The target was the ribosomal subunit interface protein from Vibrio, or possibly one domain of it. The structures and the binding outcomes described here are all computational predictions; they were computed, and nothing was measured in an experiment.

Target sequence: MQITSMHVDITPSMKTLIEEKFAHIQGHFHSIDQEKCHIIYHESYRLFEVELTVHLDHEQLFTKKSNATFAIALQEATQAVLHSLEKHKTKLSTKHQNHHHNEPM

Starting binder, the first parent sequence: SEEEAVEELTPYLEKIMAKAKEEEGEYNEAALDKIRVAVPELLKKRPPDPGEEEKEYKVNGILIDKMEAMIKAANQ

A model of the two together, with the target as the first chain:
Amino acid sequence: MQITSMHVDITPSMKTLIEEKFAHIQGHFHSIDQEKCHIIYHESYRLFEVELTVHLDHEQLFTKKSNATFAIALQEATQAVLHSLEKHKTKLSTKHQNHHHNEPM
Amino acid sequence: SEEEAVEELTPYLEKIMAKAKEEEGEYNEAALDKIRVAVPELLKKRPPDPGEEEKEYKVNGILIDKMEAMIKAANQ
Repeated sequence: MQITSMHVDITPSMKTLIEEKFAHIQGHFHSIDQEKCHIIYHESYRLFEVELTVHLDHEQLFTKKSNATFAIALQEATQAVLHSLEKHKTKLSTKHQNHHHNEPM
Repeated sequence: SEEEAVEELTPYLEKIMAKAKEEEGEYNEAALDKIRVAVPELLKKRPPDPGEEEKEYKVNGILIDKMEAMIKAANQ
């Protein structure tokens, strides 16, 4: 797990929250081998931007969310990456079903 | 334009501000935080064209600056 930031210092409470979100993600998806979190504060826009990158099965899933607080931006990014991981899992299952369909049971 | 979006959204910003003041009793930091959280949610209801997300970010900054200016004027 890698945590980086720009224009904001990562506090211990932020690190704990990020670690909790990654533990939650890993609890649902066992094939994850790398997780990255990049946090940017945009003072002119008054927004935090949270980027999550998840590596699995030779693929990379990326999500980016912005919100007024770090906690909300992180929650939204977590939900988006979980949704992307579920779509990836469903796409893989559909591919297997199509292959199995060519040879009926 | 950003200016047109800000003008269109100003009445909604005023409603958000009025609600936050009613809940907190005054424009204290808790009320300002409620407004800061509500503005991005308002903007998500009109997502930008692909490749124009920076416009939405700029509008957010302008609306928050406007909110702060309006509160400062009201305290004068």

## Mutant 1: Glu41Lys

The first mutant carried the change Glu41Lys in the binder's second helix, and it is expected to reduce affinity. In the parent sequence, the binder's Glu41 sat close to the target's Glu76, two negative charges near each other. Lysine should have relieved that repulsion, yet the mutant could not be placed on the target with confidence. The contacts do not explain why reversing the charge failed, and the parent sequence was kept.

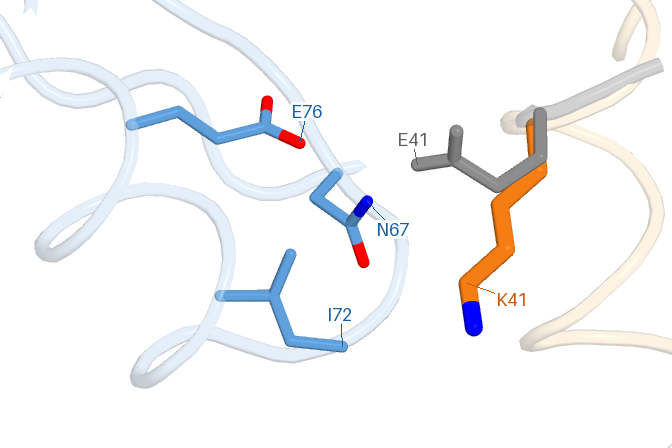
Close-up of Glu41Lys, with the old side chain in gray, the new one in orange and the target's Asn67, Ile72 and Glu76 in blue. Only one of the repeated predictions is pictured each time, with dashes for its possible hydrogen bonds; a bond that most other predictions lack is treated as absent in the text.

## Mutant 2: Glu14Ile

Glu14Ile, in the binder's first helix, is also expected to reduce affinity. Glu14 made no steady contact with the target, so no interaction was given up directly. The model of the mutant gave no dependable placement for isoleucine either. One possible reason is that a charged residue was exchanged for a greasy one with no target surface to cover. The parent sequence remained unchanged.

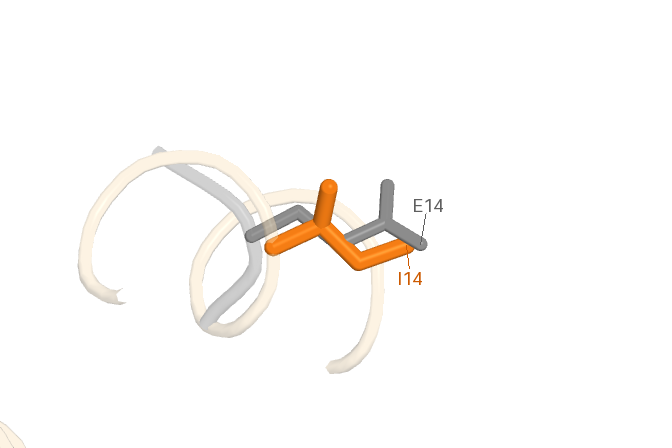
Close-up of Glu14Ile, where no target residue is close enough to be drawn.

## Mutant 3: Pro47Phe

This mutant replaced Pro47, in the loop after the binder's second helix, with phenylalanine. The change is expected to reduce affinity. Pro47 had no lasting contact with the target, and the larger aromatic ring did not produce a binding arrangement that could be trusted. Proline is more rigid than phenylalanine, so the loop may have lost some of its restraint, though the contacts cannot confirm this. The parent sequence was retained.

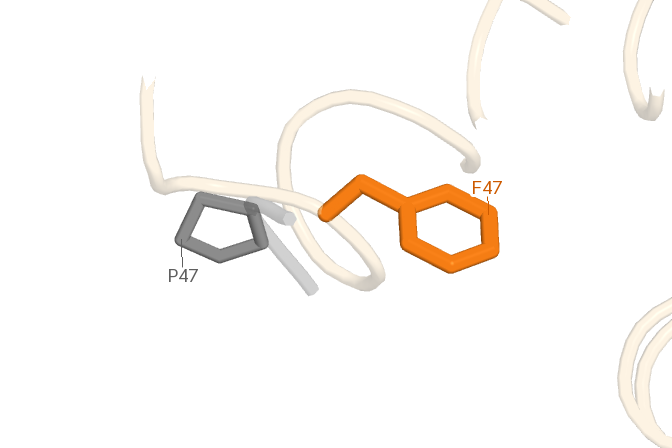
Close-up of Pro47Phe, with the mutant laid onto the earlier design's pose and no target residue close enough to be drawn.

## Mutant 4: Glu54Arg

Glu54Arg, in the binder's third helix, is expected to reduce affinity. Glu54 had formed a hydrogen bond to the target's Tyr45. Arginine is longer and carries the opposite charge, and no reliable pose showed it taking over that role. The loss of the hydrogen bond is a plausible cause, but not a proven one. The parent sequence was again kept.

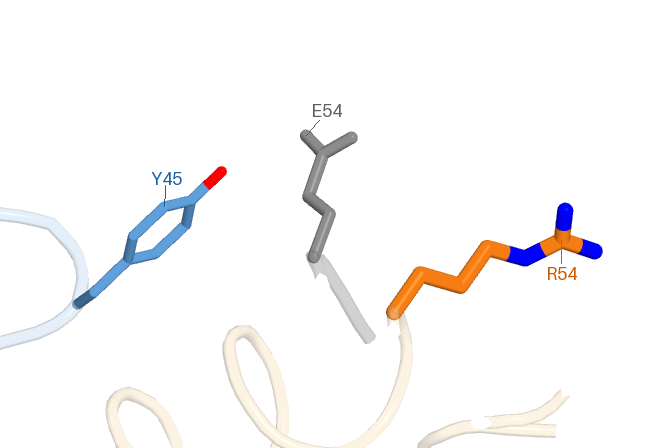
Close-up of Glu54Arg, with the mutant laid onto the earlier design's pose and the target's Tyr45 drawn.

## Mutant 5: Glu41Gln

Here position 41 was changed again, this time to glutamine. Glu41Gln is expected to enhance affinity. Glutamine is close to glutamate in size and stays polar, but it has no charge, so the repulsion from the target's Glu76 was removed. In return it made only a slight contact with the target's Asn67. The likely benefit is therefore the loss of an unfavorable interaction more than the gain of a strong one. Glu41Gln was carried forward in the new parent sequence.

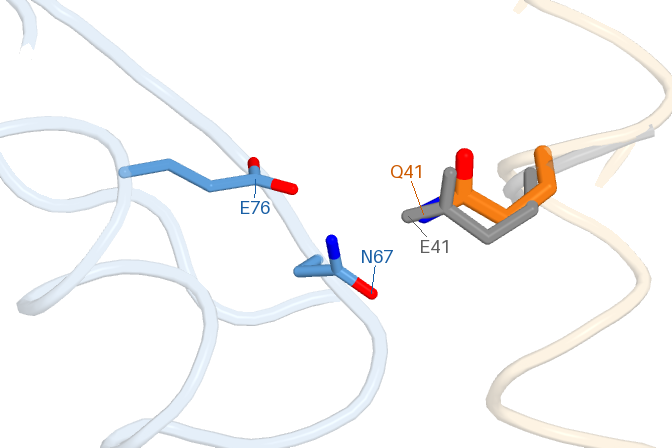
Close-up of Glu41Gln, with the target's Asn67 and Glu76 drawn.

## Mutant 6: Glu54Ser

Glu54Ser, tested in the parent sequence containing Gln41, is expected to reduce affinity greatly. The binder's Glu54 still had its hydrogen bond to the target's Tyr45. Serine is polar but much shorter, and may not have reached the same partner; the mutant's placement was too uncertain to tell. The change was not carried forward.

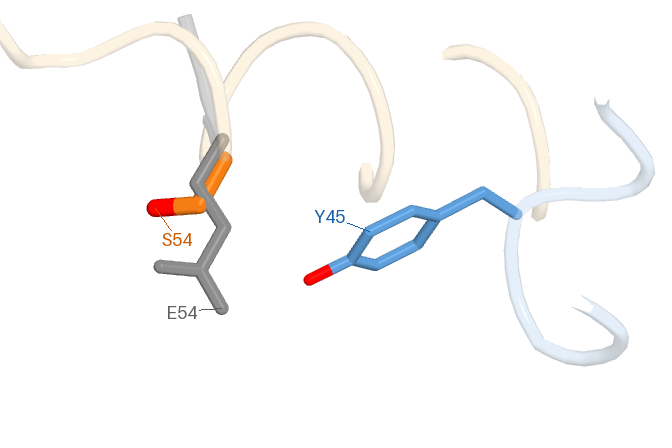
Close-up of Glu54Ser, with the mutant laid onto the earlier design's pose and the target's Tyr45 drawn.

## Mutant 7: Gln41Val

Gln41Val returned to the second helix and exchanged the new glutamine for valine. A large reduction in affinity is expected. Gln41 had touched the target's Asn67 only lightly, so little direct contact was at stake. Valine is uncharged, like glutamine, but it is nonpolar, which suggests that removing the charge is not enough and that polarity matters here too. Gln41 stayed in the parent sequence.

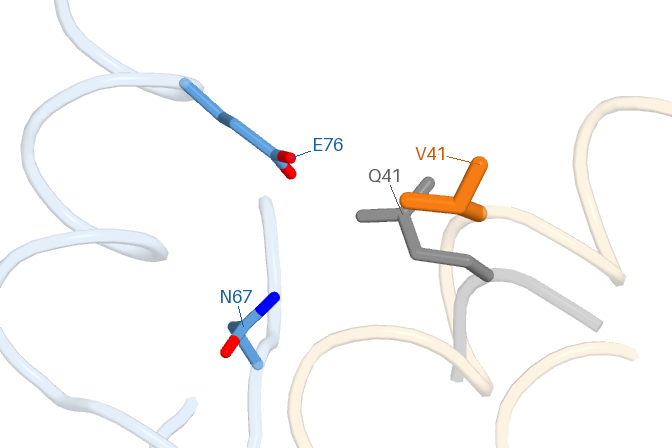
Close-up of Gln41Val, with the target's Asn67 and Glu76 drawn.

## Mutant 8: Glu68Ile

Glu68Ile lay further along the binder's third helix, and it is expected to reduce affinity strongly. Glu68 had formed a salt bridge with the target's Arg46. Isoleucine has no charge and cannot replace that interaction, which probably accounts for at least part of the loss. No trustworthy bound pose was obtained, and the parent sequence stood.

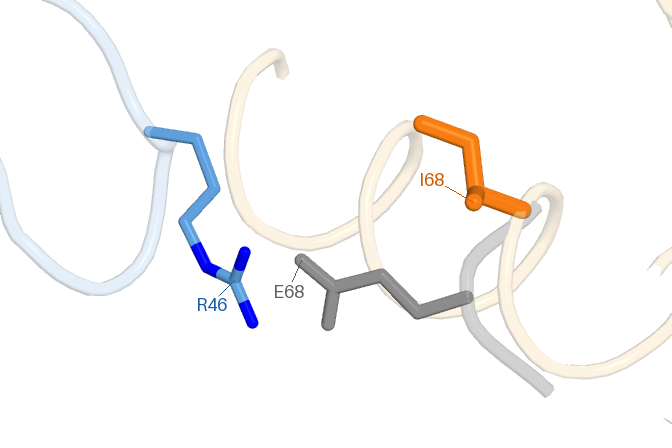
Close-up of Glu68Ile, with the mutant laid onto the earlier design's pose and the target's Arg46 drawn.

## Mutant 9: Gly61Pro

Gly61Pro altered the third helix at a point of backbone contact, and is expected to reduce affinity by a large margin. Gly61 had paired with the target's Tyr45 through a hydrogen bond between the two backbones. Proline is bulkier than glycine and its ring constrains the chain, so it probably disturbed this close approach. The mutant had no well-defined pose, and Gly61 was retained.

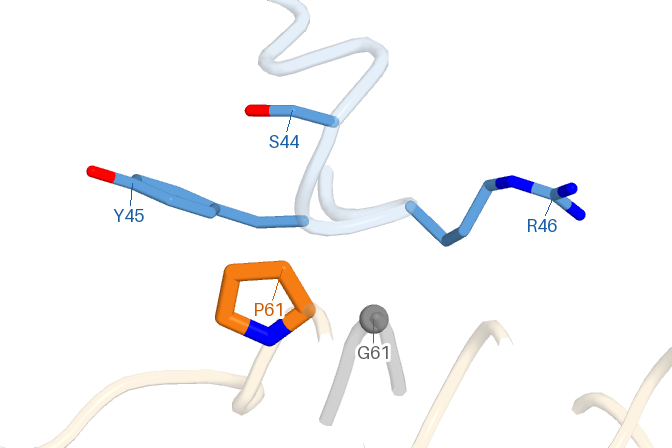
Close-up of Gly61Pro, with the mutant laid onto the earlier design's pose and the target's Ser44, Tyr45 and Arg46 drawn.

## Mutant 10: Pro40Phe

Pro40Phe, in the second helix, is expected to enhance affinity greatly. In the parent sequence, Pro40 only grazed the target's Leu47, Asn67 and Ala68. Phenylalanine packed against Leu47 and Asn67, probably because its larger aromatic side chain could cover more of the surface. There were costs elsewhere: the binder's Tyr57 lost its packing and hydrogen bond with Ser66, and Asn60 lost its packing on Leu47. The predicted gain outweighed them, and Phe40 joined Gln41 in the parent sequence.

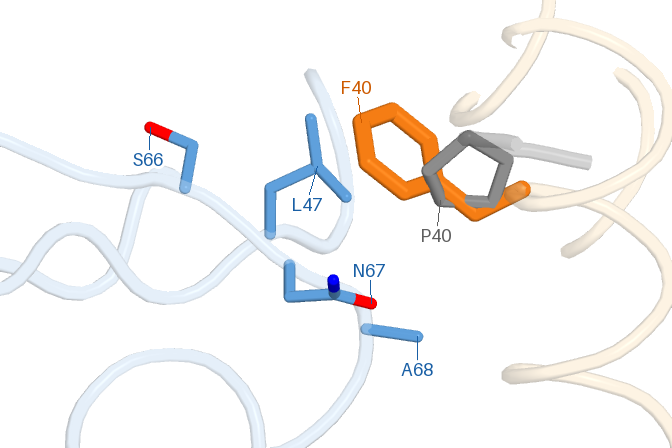
Close-up of Pro40Phe, with the target's Leu47, Ser66, Asn67 and Ala68 drawn.

## Mutant 11: Ile64Leu

Ile64Leu was a conservative change in the third helix, between two nonpolar side chains of equal size. Even so, it is expected to reduce affinity greatly. Ile64 packed on the target's Arg46, and so did Leu64. The listed contact therefore does not explain the loss; the different branching of the two side chains may matter, but this remains a guess. Ile64 was kept.

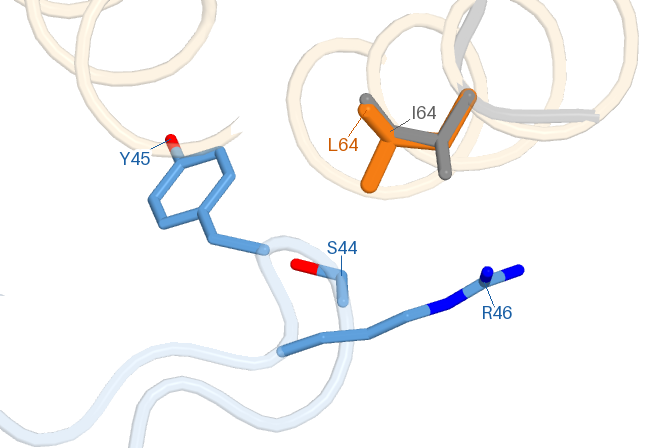
Close-up of Ile64Leu, with the old binder laid onto the new pose and the target's Ser44, Tyr45 and Arg46 drawn.

## Mutant 12: Lys58Trp

Lys58Trp put a large aromatic residue on the third helix, and it is expected to reduce affinity markedly. Lys58 had packed along the target's Tyr45. Tryptophan could in principle stack there, but no convincing pose supported this. Its bulk, or the loss of lysine's positive charge, could be responsible. The parent sequence was unchanged.

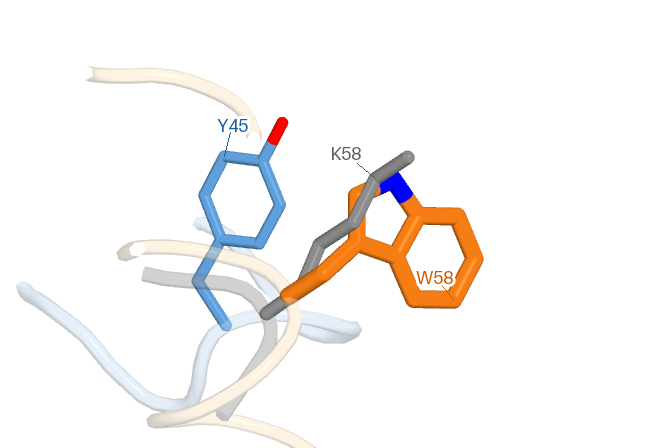
Close-up of Lys58Trp, with the mutant laid onto the earlier design's pose and the target's Tyr45 drawn.

## Mutant 13: Tyr57Arg

Tyr57Arg, also in the third helix, is expected to reduce affinity severely. The binder's Tyr57 had packed on the target's Tyr45 and Leu47. Arginine is charged and lacks an aromatic ring, so it is probably a poor substitute against these two residues. Its own position was not resolved with confidence, and Tyr57 was retained.

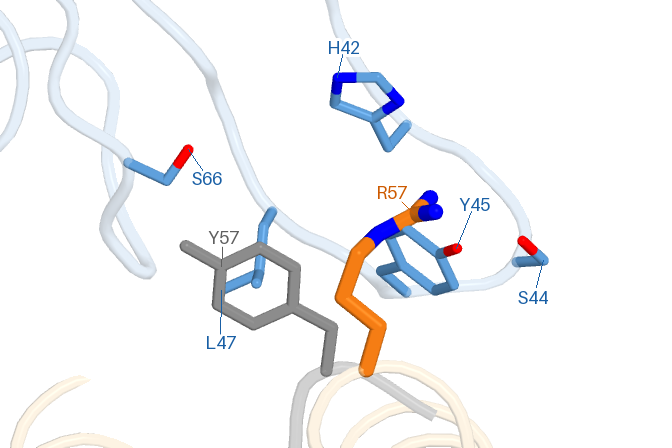
Close-up of Tyr57Arg, with the mutant laid onto the earlier design's pose and the target's His42, Ser44, Tyr45, Leu47 and Ser66 drawn.

## Mutant 14: Ile64Tyr

Ile64Tyr placed a larger, aromatic side chain at position 64, and it is expected to reduce affinity greatly. Ile64 had packed on the target's Arg46, whereas Tyr64 could not be placed reliably. Tyrosine may simply be too large for the space that isoleucine occupied. The parent sequence kept Ile64.

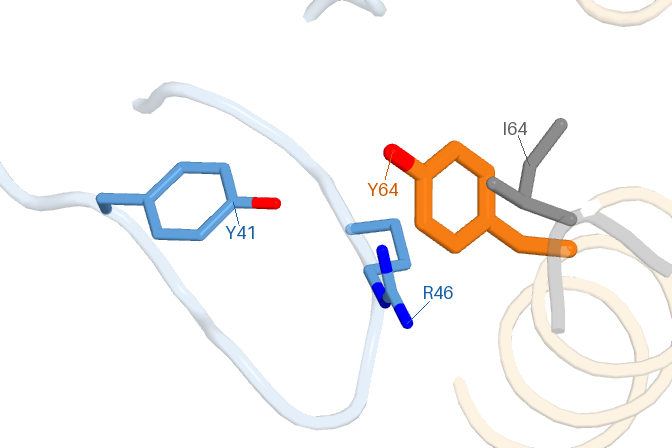
Close-up of Ile64Tyr, with the mutant laid onto the earlier design's pose and the target's Tyr41 and Arg46 drawn.

## Mutant 15: Glu53Ile

Glu53Ile, near the start of the third helix, is expected to enhance affinity. Neither Glu53 nor Ile53 made a steady contact with the target, so any effect must have been indirect. Elsewhere, the binder's Tyr57 regained its packing on Ser66, while Glu54 lost its hydrogen bond to Tyr45. These shifts do not clearly explain the improvement. Ile53 was carried forward with Phe40 and Gln41.

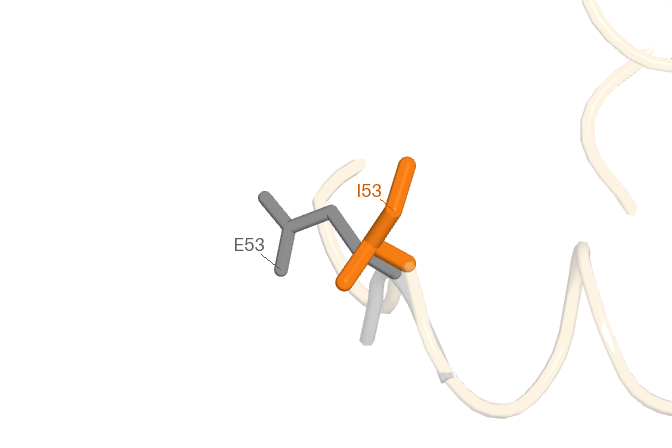
Close-up of Glu53Ile, where no target residue is close enough to be drawn.

## Mutant 16: Phe40Leu

Phe40Leu replaced the aromatic residue at position 40 with a smaller nonpolar one, and is expected to reduce affinity greatly. Phe40 had packed on the target's Leu47 and Asn67. Leucine is also greasy but has no aromatic ring and covers less surface, which may be why no secure pose was found. Phe40 was retained.

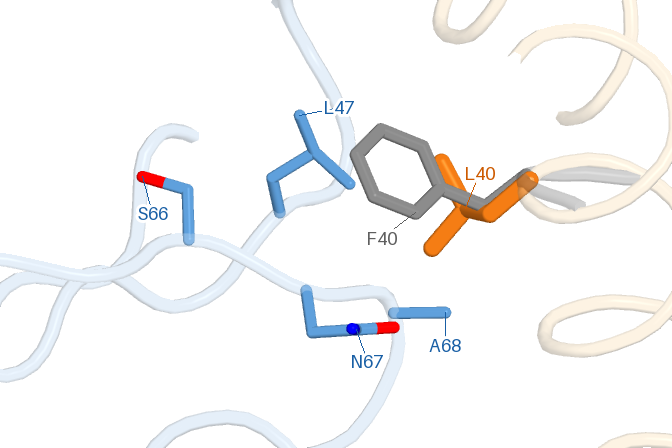
Close-up of Phe40Leu, with the mutant laid onto the earlier design's pose and the target's Leu47, Ser66, Asn67 and Ala68 drawn.

## The final design and what the target favors

The best design overall was the parent sequence carrying Pro40Phe/Glu41Gln/Glu53Ile, which is expected to bind far more strongly than the starting binder.

Final binder: SEEEAVEELTPYLEKIMAKAKEEEGEYNEAALDKIRVAVFQLLKKRPPDPGEIEKEYKVNGILIDKMEAMIKAANQ

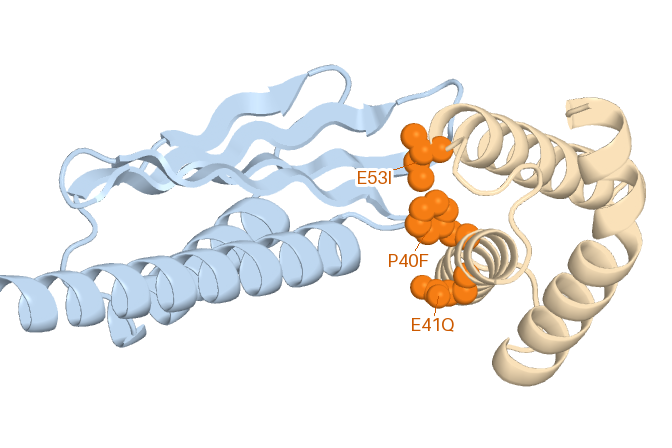
The whole final complex, with the target in pale blue, the binder in pale orange and the side chains that differ from the start as orange spheres.

The predictions favor a binder that covers the target's Tyr45, Arg46 and Leu47 with its third helix and supports this with nonpolar contacts from its second, where Val37 packed on Ile72. At position 40, a large aromatic side chain is preferred: phenylalanine packed on Leu47 and Asn67, and both proline and leucine were predicted to be much poorer. Tyr57 should remain aromatic, since it packed on Tyr45, Leu47 and Ser66 and arginine did not replace it.

Around Arg46, the binder needs negative charge and a well-fitted nonpolar neighbor. Asp65 and Glu68 both formed salt bridges with Arg46, although only Glu68 was tested, and its replacement was predicted to be costly. Ile64 tolerated neither leucine nor tyrosine. Near Tyr45, Gly61 is best kept, since proline probably disturbed the backbone pairing, and Lys58 was preferred to tryptophan. Asn60, which was never varied, bonded to the backbone of Tyr45 through its side chain.

Position 41, near Glu76, favored a neutral, polar side chain: glutamine was expected to do better than glutamate or valine, while lysine fell below glutamate. Position 54 is less clear. Arginine and serine both lowered the predicted affinity, yet the final design no longer showed Glu54's hydrogen bond, so glutamate is the safer choice without that bond being essential. The gain from Ile53 has no evident contact behind it and should not be read as a general preference for greasy residues away from the interface; Glu14Ile was expected to do harm.